Side-chain replacements in a nanobody against a winged helix-turn-helix regulator

The target is a winged helix-turn-helix transcriptional regulator from Alphaproteobacteria.

Target sequence: MAAEFLKTLANPNRLIILGRLMKGELCVSDLEKKLDISQSALSQHLSKMRGQGILSRRRDRQQIFYSISDKRVEKFMDLTSELFSKK

Starting nanobody, numbered sequentially along the chain: QVQLVESGGGLVQPGGSLRLSCVDSRSTSRGYVHNWYRQAPGKERELVAALILSWLTDYADSVKGRFTISRDNAKNTVYLQMRDLKPEDTAVYYCNLWSYDTREYSPWGQGTQVTVSS

The predicted pose of the binder on its target:
Amino acid sequence: MAAEFLKTLANPNRLIILGRLMKGELCVSDLEKKLDISQSALSQHLSKMRGQGILSRRRDRQQIFYSISDKRVEKFMDLTSELFSKK
Amino acid sequence: QVQLVESGGGLVQPGGSLRLSCVDSRSTSRGYVHNWYRQAPGKERELVAALILSWLTDYADSVKGRFTISRDNAKNTVYLQMRDLKPEDTAVYYCNLWSYDTREYSPWGQGTQVTVSS
């Protein structure tokens, strides 16, 4: 469980996506605009993290929204910010 | 609201370097994503670089390896170090913040012009 959790987070693009999703949901079109990765790569990362229970997805009309659903992810991202940020 | 002032632009030759600065008059680093955008004539404003959670960096493919975003917390300043500049980098450059709390971008400043010309 913990090892698979860490493996899922050990990817630069997935960390960037999670950083963008801290403290609230974003729709897929907003994520595409805020990221410089292909639409197919974004879709694959989102699907993987949803399959691992890290993200939740909801549909509102023609928009799809993602949010962090695992509170451990938010704690992990806060800790990485503390450990790796310049002071 | 956060006060953002861009500076450091100018006219440079291809291959040259510039360092842009963005002064944040109110100290804050982890409640925001720090962004650099640019807008070339006749084009839409585009994301160039982002500093997320004070350490994660994300760059447009066109600038990867040439541009570096960083923050000096003591000076409340975000930098965009640009190296190996190309004519395609000619644009007005803007900094702003995305607030996690309000989920809004800070107001756009006047920007700083970068012109890359031989």

Every structure and binding outcome described here is a computed prediction, not a measurement.

Up, down, or flat: where does predicted binding go after the nanobody replacements Val33→Ile and Tyr105→Glu?

Result: Up. In CDR1, valine only grazes target Arg20, whereas the longer isoleucine rests against it. In CDR3, glutamate turns a hydrogen bond with target Lys34 into a salt bridge. Closer packing, charge pairing or both may help, and this mutant becomes the parent sequence.

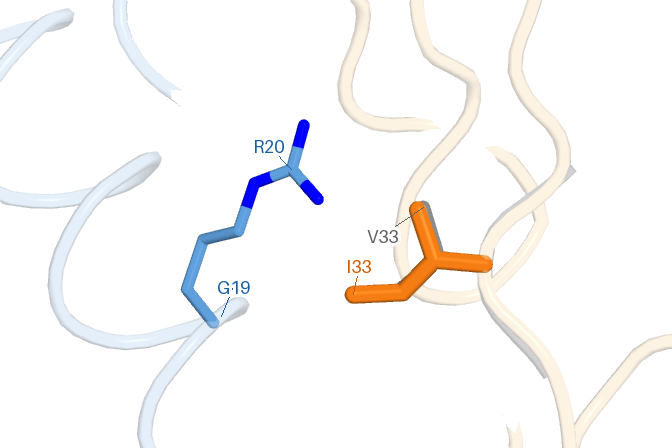
Val33→Ile beside target Gly19 and Arg20, with the old side chain gray, the new one orange and target residues blue. The close-ups each come from a single predicted structure, whose polar contacts are dashed; the discussion ignores those that don't recur across predictions.

Should the mutant with Leu53→Ala and Thr57→Ser, both in CDR2, be considered a downgrade from the parent sequence?

Result: Yes, a predicted downgrade. Leu53 lies against target Met77 and hydrogen-bonds through its backbone to target Ser81. Alanine, probably too short for Met77, simply touches Ser81. Position 57 remains marginal, while the nanobody shifts and loses hydrophobic contacts with target Leu15 and Phe84. Neither replacement is kept.

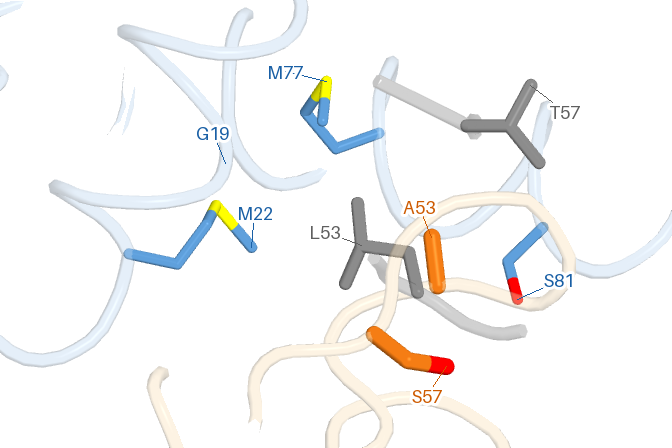
Leu53→Ala and Thr57→Ser, with target Met22, Met77 and Ser81.

Would you expect Trp55→Thr with Tyr100→Asp to destabilise the complex?

Result: Yes, severe destabilisation is predicted. Trp55 in CDR2 covers target Thr80, Ser81 and Phe84, while Tyr100 in CDR3 meets target Met22 and hydrogen-bonds to the Gly19 backbone. The mutant cannot be placed reliably, plausibly because small polar groups cannot substitute for these broad rings.

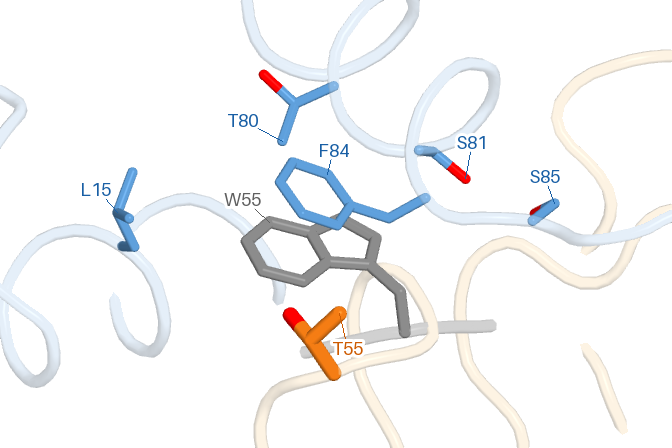
Trp55→Thr, with target Thr80, Ser81 and Phe84.

Can we order Leu53→Gly with Trp98→Gln without worrying about losing binding?

Result: No, binding is predicted to drop. Glycine keeps the backbone bond to target Ser81 but has no side chain for Met77. In CDR3, Gln98 gives up tryptophan's contact with target Leu26, and nanobody Tyr100 releases target Gly19 and Met22. Lost nonpolar surface at either position could be responsible.

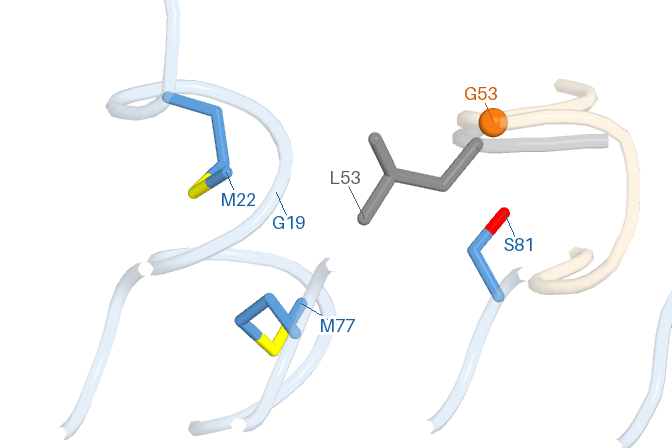
Leu53→Gly, with target Met22, Met77 and Ser81.

Is predicted binding up, down, or flat after Ser54→Lys and Asp58→Arg?

Result: Sharply down. In the parent sequence, these CDR2 residues touch target Ser85 and Ile16, respectively. No dependable arrangement emerges for the mutant. Long cationic side chains may be unwelcome near the target's own lysines and arginines, though that is conjecture.

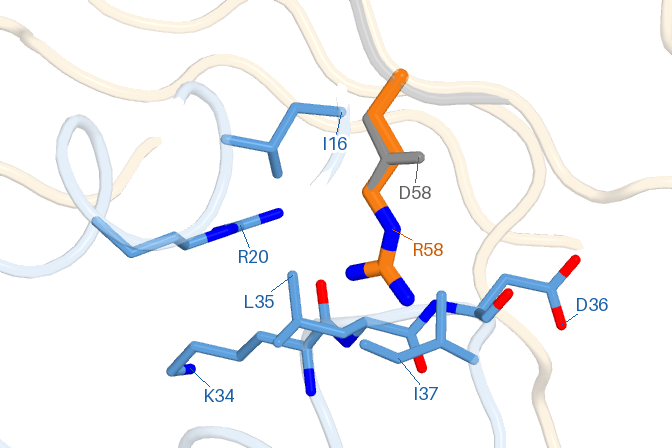
Asp58→Arg laid onto the parent's pose, with target Ile16, Arg20 and Lys34.

Does combining Arg30→Trp with Thr57→Ser amount to a downgrade?

Result: No, essentially a lateral move in the predictions. Arg30 in CDR1 only skims target Ser81 and Glu82, and tryptophan finds no lasting partner. Either residue at 57 just brushes target Ile16. Both positions look peripheral here, suggesting that Ala53 was the problem when Ser57 appeared earlier. The parent sequence stays.

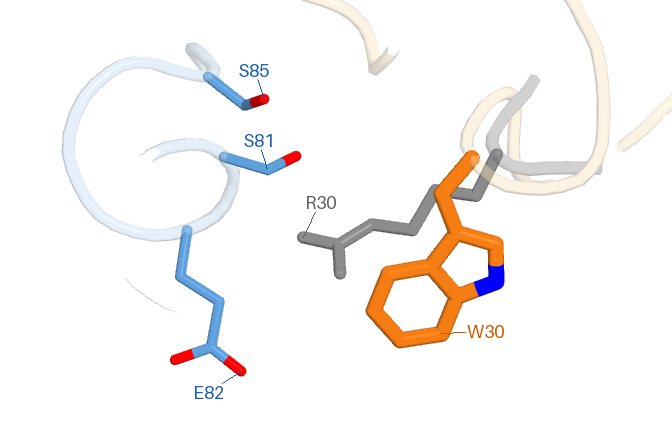
Arg30→Trp, with target Ser81, Glu82 and Ser85.

Would Leu53→Thr together with Trp55→Asn destabilise the complex?

Result: Yes, the computed complex is greatly destabilised. The original side chains span the target helix from Met77 to Phe84, and the mutant has no trustworthy placement. Smaller, more polar residues probably leave too little hydrophobic surface to hold CDR2 there.

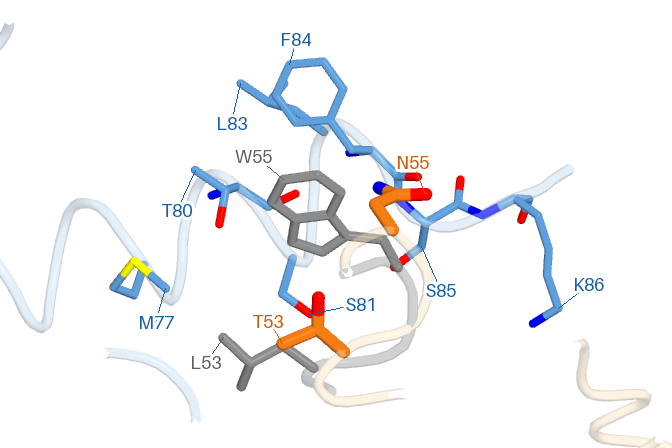
Leu53→Thr and Trp55→Asn laid onto the parent's pose, with target Met77, Thr80 and Phe84.

Could we order Leu53→Asn with Arg103→Lys and count on keeping binding?

Result: No, predicted binding falls steeply. Asn53 touches target Ser81 but loses Met77. In CDR3, Arg103 lies against target Gly24 and hydrogen-bonds to the Glu25 backbone; lysine instead pairs with target Glu74 as the nanobody shifts. Keeping the positive charge does not preserve the original contacts in this mutant.

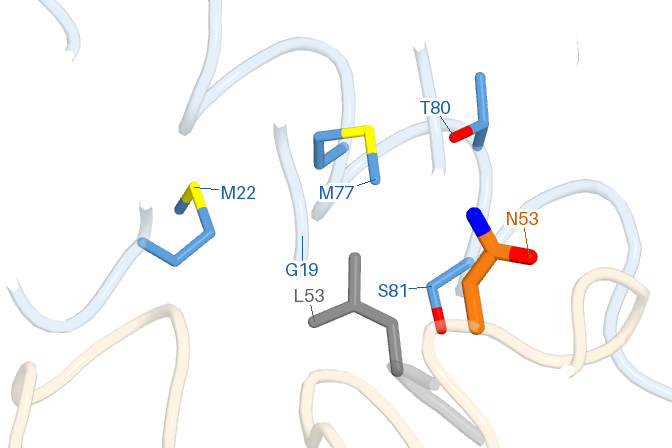
Leu53→Asn, with target Met77, Thr80 and Ser81.

Up, down, or flat: what do Leu53→Trp and Glu105→Gly do to modelled binding?

Result: Far down. Trp53 reaches target Gly19, Met22 and Met77 and bonds to the Leu15 backbone. However, Gly105 forfeits the salt bridge to target Lys34, and nanobody Ile52 and Tyr100 lose contacts with target Gly19. The big ring may gain its contacts at its neighbours' expense.

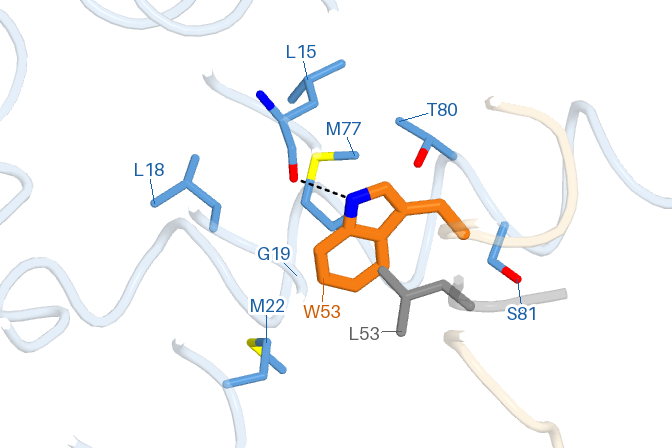
Leu53→Trp, with target Leu15, Gly19, Met22 and Met77.

Is the mutant with Ile52→Val and Thr57→Ile a downgrade from the parent sequence?

Result: Yes, a computed downgrade. In CDR2, position 52 still meets target Gly19, and 57 still grazes target Ile16. Nanobody Trp55 loses its hydrogen bond to target Thr80, but that also happens in the roughly neutral mutant carrying Trp30. The contacts leave this outcome unexplained.

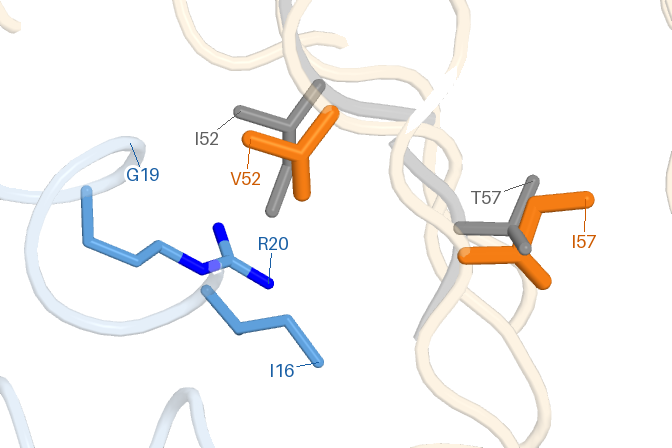
Ile52→Val and Thr57→Ile, with target Ile16, Gly19 and Arg20.

Do you expect Leu53→Val with Ser54→Asp to make the complex less stable?

Result: Yes, lower stability is predicted. Asp54 keeps contact with target Ser85 and adds a hydrogen bond to Ser81. The shorter Val53, however, misses target Met77, and nanobody Tyr100 and Arg103 lose contacts with target Gly19, Met22 and Gly24. The added bond apparently cannot repay those losses.

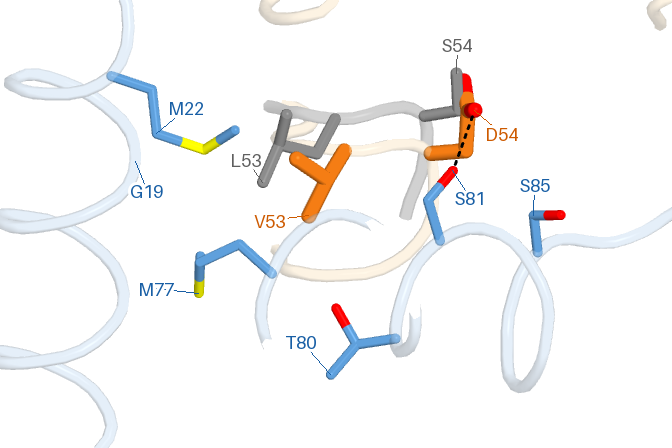
Leu53→Val and Ser54→Asp, with target Met77, Ser81 and Ser85.

Can we order Ser54→Met with Asp58→Ser without fearing a loss of binding?

Result: Yes, binding is predicted to improve. Met54 touches target Ser85 more lightly than serine does, and Ser58 retains contact with target Ile16. Nanobody Trp55 and Asp61 gain packing against target Ser85 and Asp36, respectively. Removing a charge beside nonpolar Ile16 may help, although neither replacement is tested alone. Both enter the parent sequence.

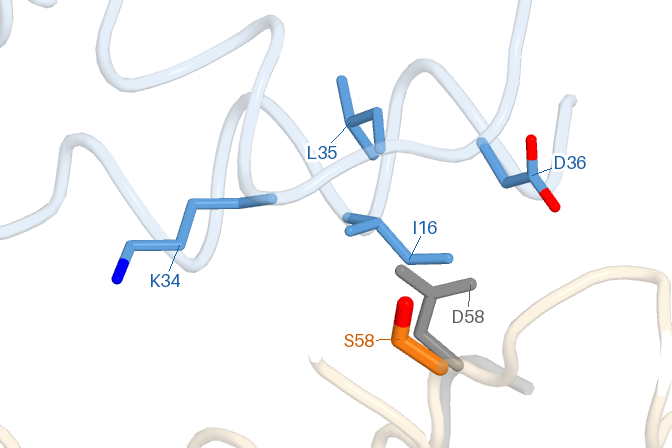
Asp58→Ser, with target Ile16, Lys34 and Asp36.

After Trp55→Phe and Leu56→Val, is predicted binding up, down, or flat?

Result: Down. Phe55 still covers target Thr80, Ser81 and Phe84 and adds Met77, but it loses Ser85 and lacks the ring NH for bonding to Thr80. Val56 keeps leucine's partners, target Leu15 and Ile16. The missing bond or the smaller side chains may account for the decline.

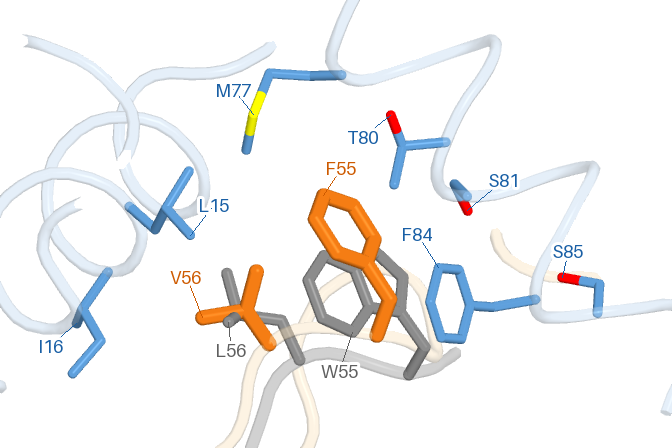
Trp55→Phe and Leu56→Val, with target Leu15, Ile16, Thr80 and Phe84.

Should we count Leu53→Phe with Ser58→Gly as a downgrade?

Result: Yes, a large predicted downgrade. Leu53 and Ser58 sit against target Met77 and Ile16, respectively, but the mutant yields no convincing bound structure. A rigid ring might crowd the interface, and glycine might loosen CDR2.

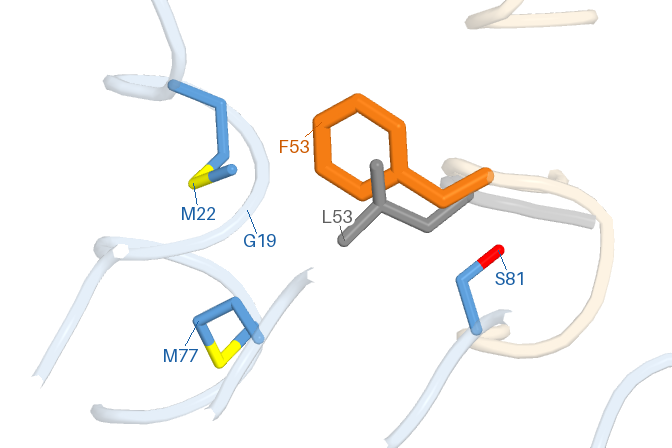
Leu53→Phe laid onto the parent's pose, with target Met22, Met77 and Ser81.

Would you expect a less stable complex from Tyr100→Val and Arg103→Thr?

Result: Yes, the modelled complex is much less stable. Val100 loses tyrosine's bond to the target's Gly19 backbone and scarcely reaches Met22 and Lys23. Thr103 has no lasting contact, where arginine holds target Gly24 and Glu25. CDR3 seems to need longer side chains to reach this helix end and loop.

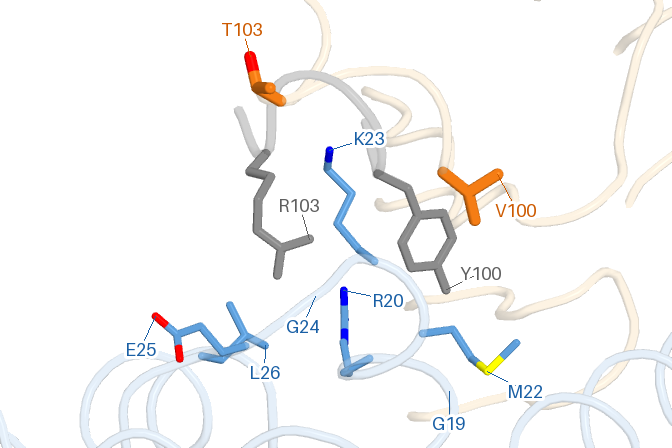
Tyr100→Val and Arg103→Thr, with target Gly19, Met22, Gly24 and Glu25.

Is it safe to order Arg30→Glu with Met54→Phe if we want to retain binding?

Result: No, a large drop is predicted. Arg30 leans on target Ser81 in the current parent sequence, whereas glutamate merely brushes target Lys87. Phe54 settles against target Ser85, but nanobody Trp55 loses that residue and Ser81, and nanobody Leu53 loses its backbone bond. The new ring may displace its neighbours, and the charge reversal may also contribute.

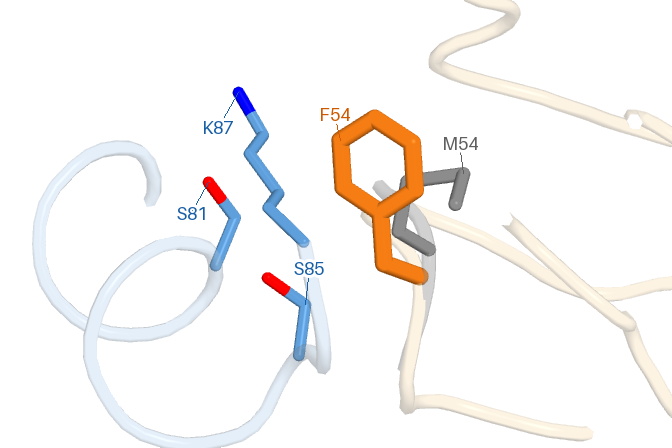
Met54→Phe, with target Ser81, Ser85 and Lys87.

Up, down, or flat: how does computed binding respond to Ser58→Asp and Arg103→Gly?

Result: Steeply down. Asp58 still touches target Ile16 but restores a charge beside it. Gly103 abandons target Gly24 and Glu25, and nanobody Trp55 loses contact with target Ser81 and Ser85. Since earlier parents tolerate Asp58, the missing arginine is plausibly the greater cost.

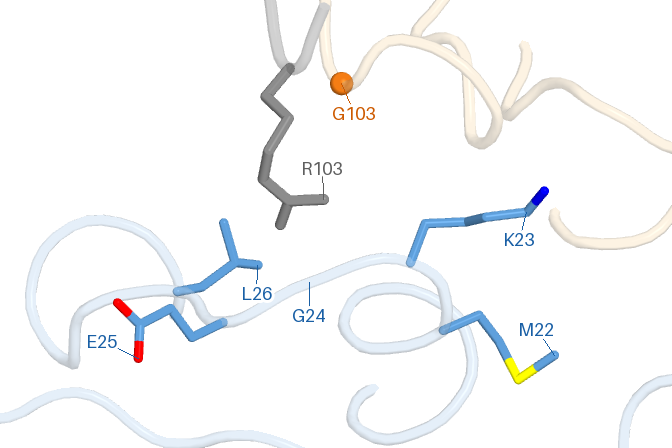
Arg103→Gly, with target Lys23, Gly24 and Glu25.

Would Ala50→Leu with Arg103→Tyr be a downgrade from the parent sequence?

Result: Yes, a major predicted downgrade. The nanobody sits differently: position 50 in CDR2 trades a faint touch on target Arg20 for Pro12, and position 103 moves from target Gly24 and Glu25 to Gly19, Met22 and Met77. Extra bulk at 50 or the loss of arginine could disfavour the original arrangement.

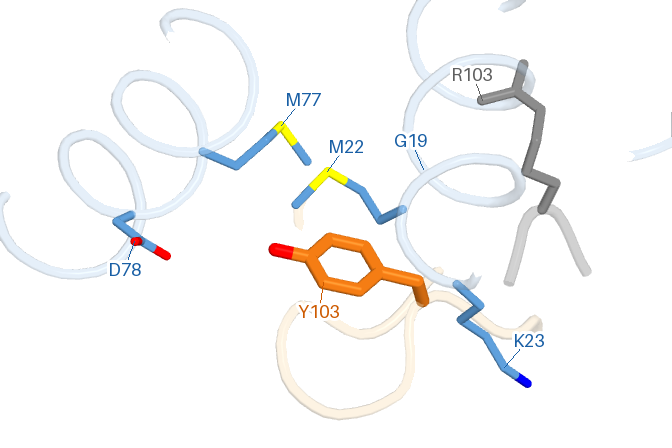
Arg103→Tyr with the parent laid onto the new pose, beside target Gly19, Met22 and Met77.

Do you expect Ile52→Trp with Trp55→Lys to destabilise the complex?

Result: Yes, predicted stability falls greatly. Ile52 fits against target Gly19 and Arg20, where tryptophan may be too large, and Lys55 would put a charge where a ring covers target Phe84. With no reliable placement for the mutant, both explanations remain inferences.

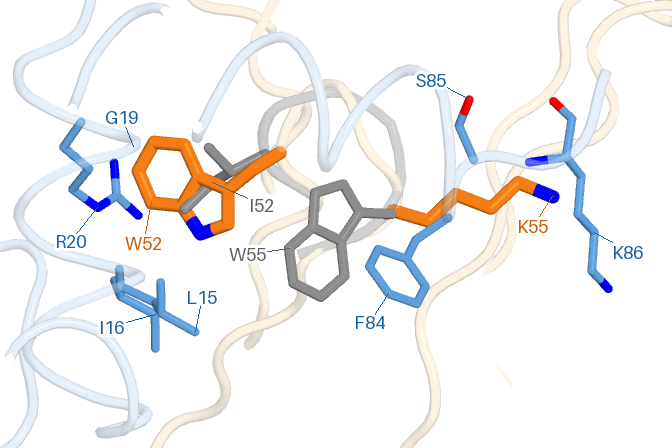
Ile52→Trp and Trp55→Lys laid onto the parent's pose, with target Gly19, Arg20 and Phe84.

The best design overall carries Val33→Ile, Ser54→Met, Asp58→Ser and Tyr105→Glu. It fares far better in the predictions than the starting nanobody, with moderate confidence in its modelled interface.

Final sequence: QVQLVESGGGLVQPGGSLRLSCVDSRSTSRGYIHNWYRQAPGKERELVAALILMWLTSYADSVKGRFTISRDNAKNTVYLQMRDLKPEDTAVYYCNLWSYDTREESPWGQGTQVTVSS

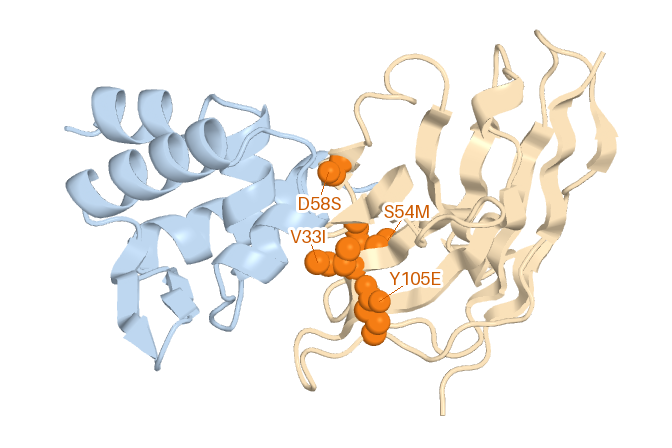
The final complex, with the target pale blue, the nanobody pale orange and side chains that differ from the start as orange spheres.

What, then, does this target want from a binder? Because the replacements come in pairs, each position's preference is an inference. In CDR2, the predictions favor a medium-sized aliphatic Leu53 against target Met77, and a broad, hydrogen-bonding Trp55 along target Thr80 to Ser85. Nanobody Ile52 and Leu56 add nonpolar contact with the target helix spanning Leu15 to Arg20. In CDR3, they favor long hydrogen-bond donors, Tyr100 and Arg103, that reach the target backbone at Gly19 and Glu25.

Around this core, the predictions favor Ile33 against target Arg20 together with an acidic Glu105 opposite target Lys34, and Met54 together with a small, neutral Ser58 beside target Ile16. They argue against shrinking or enlarging Leu53, removing the rings at 55 and 100, replacing Arg103, or making both 54 and 58 positive. A new contact is generally a poor trade in these models when it displaces the core.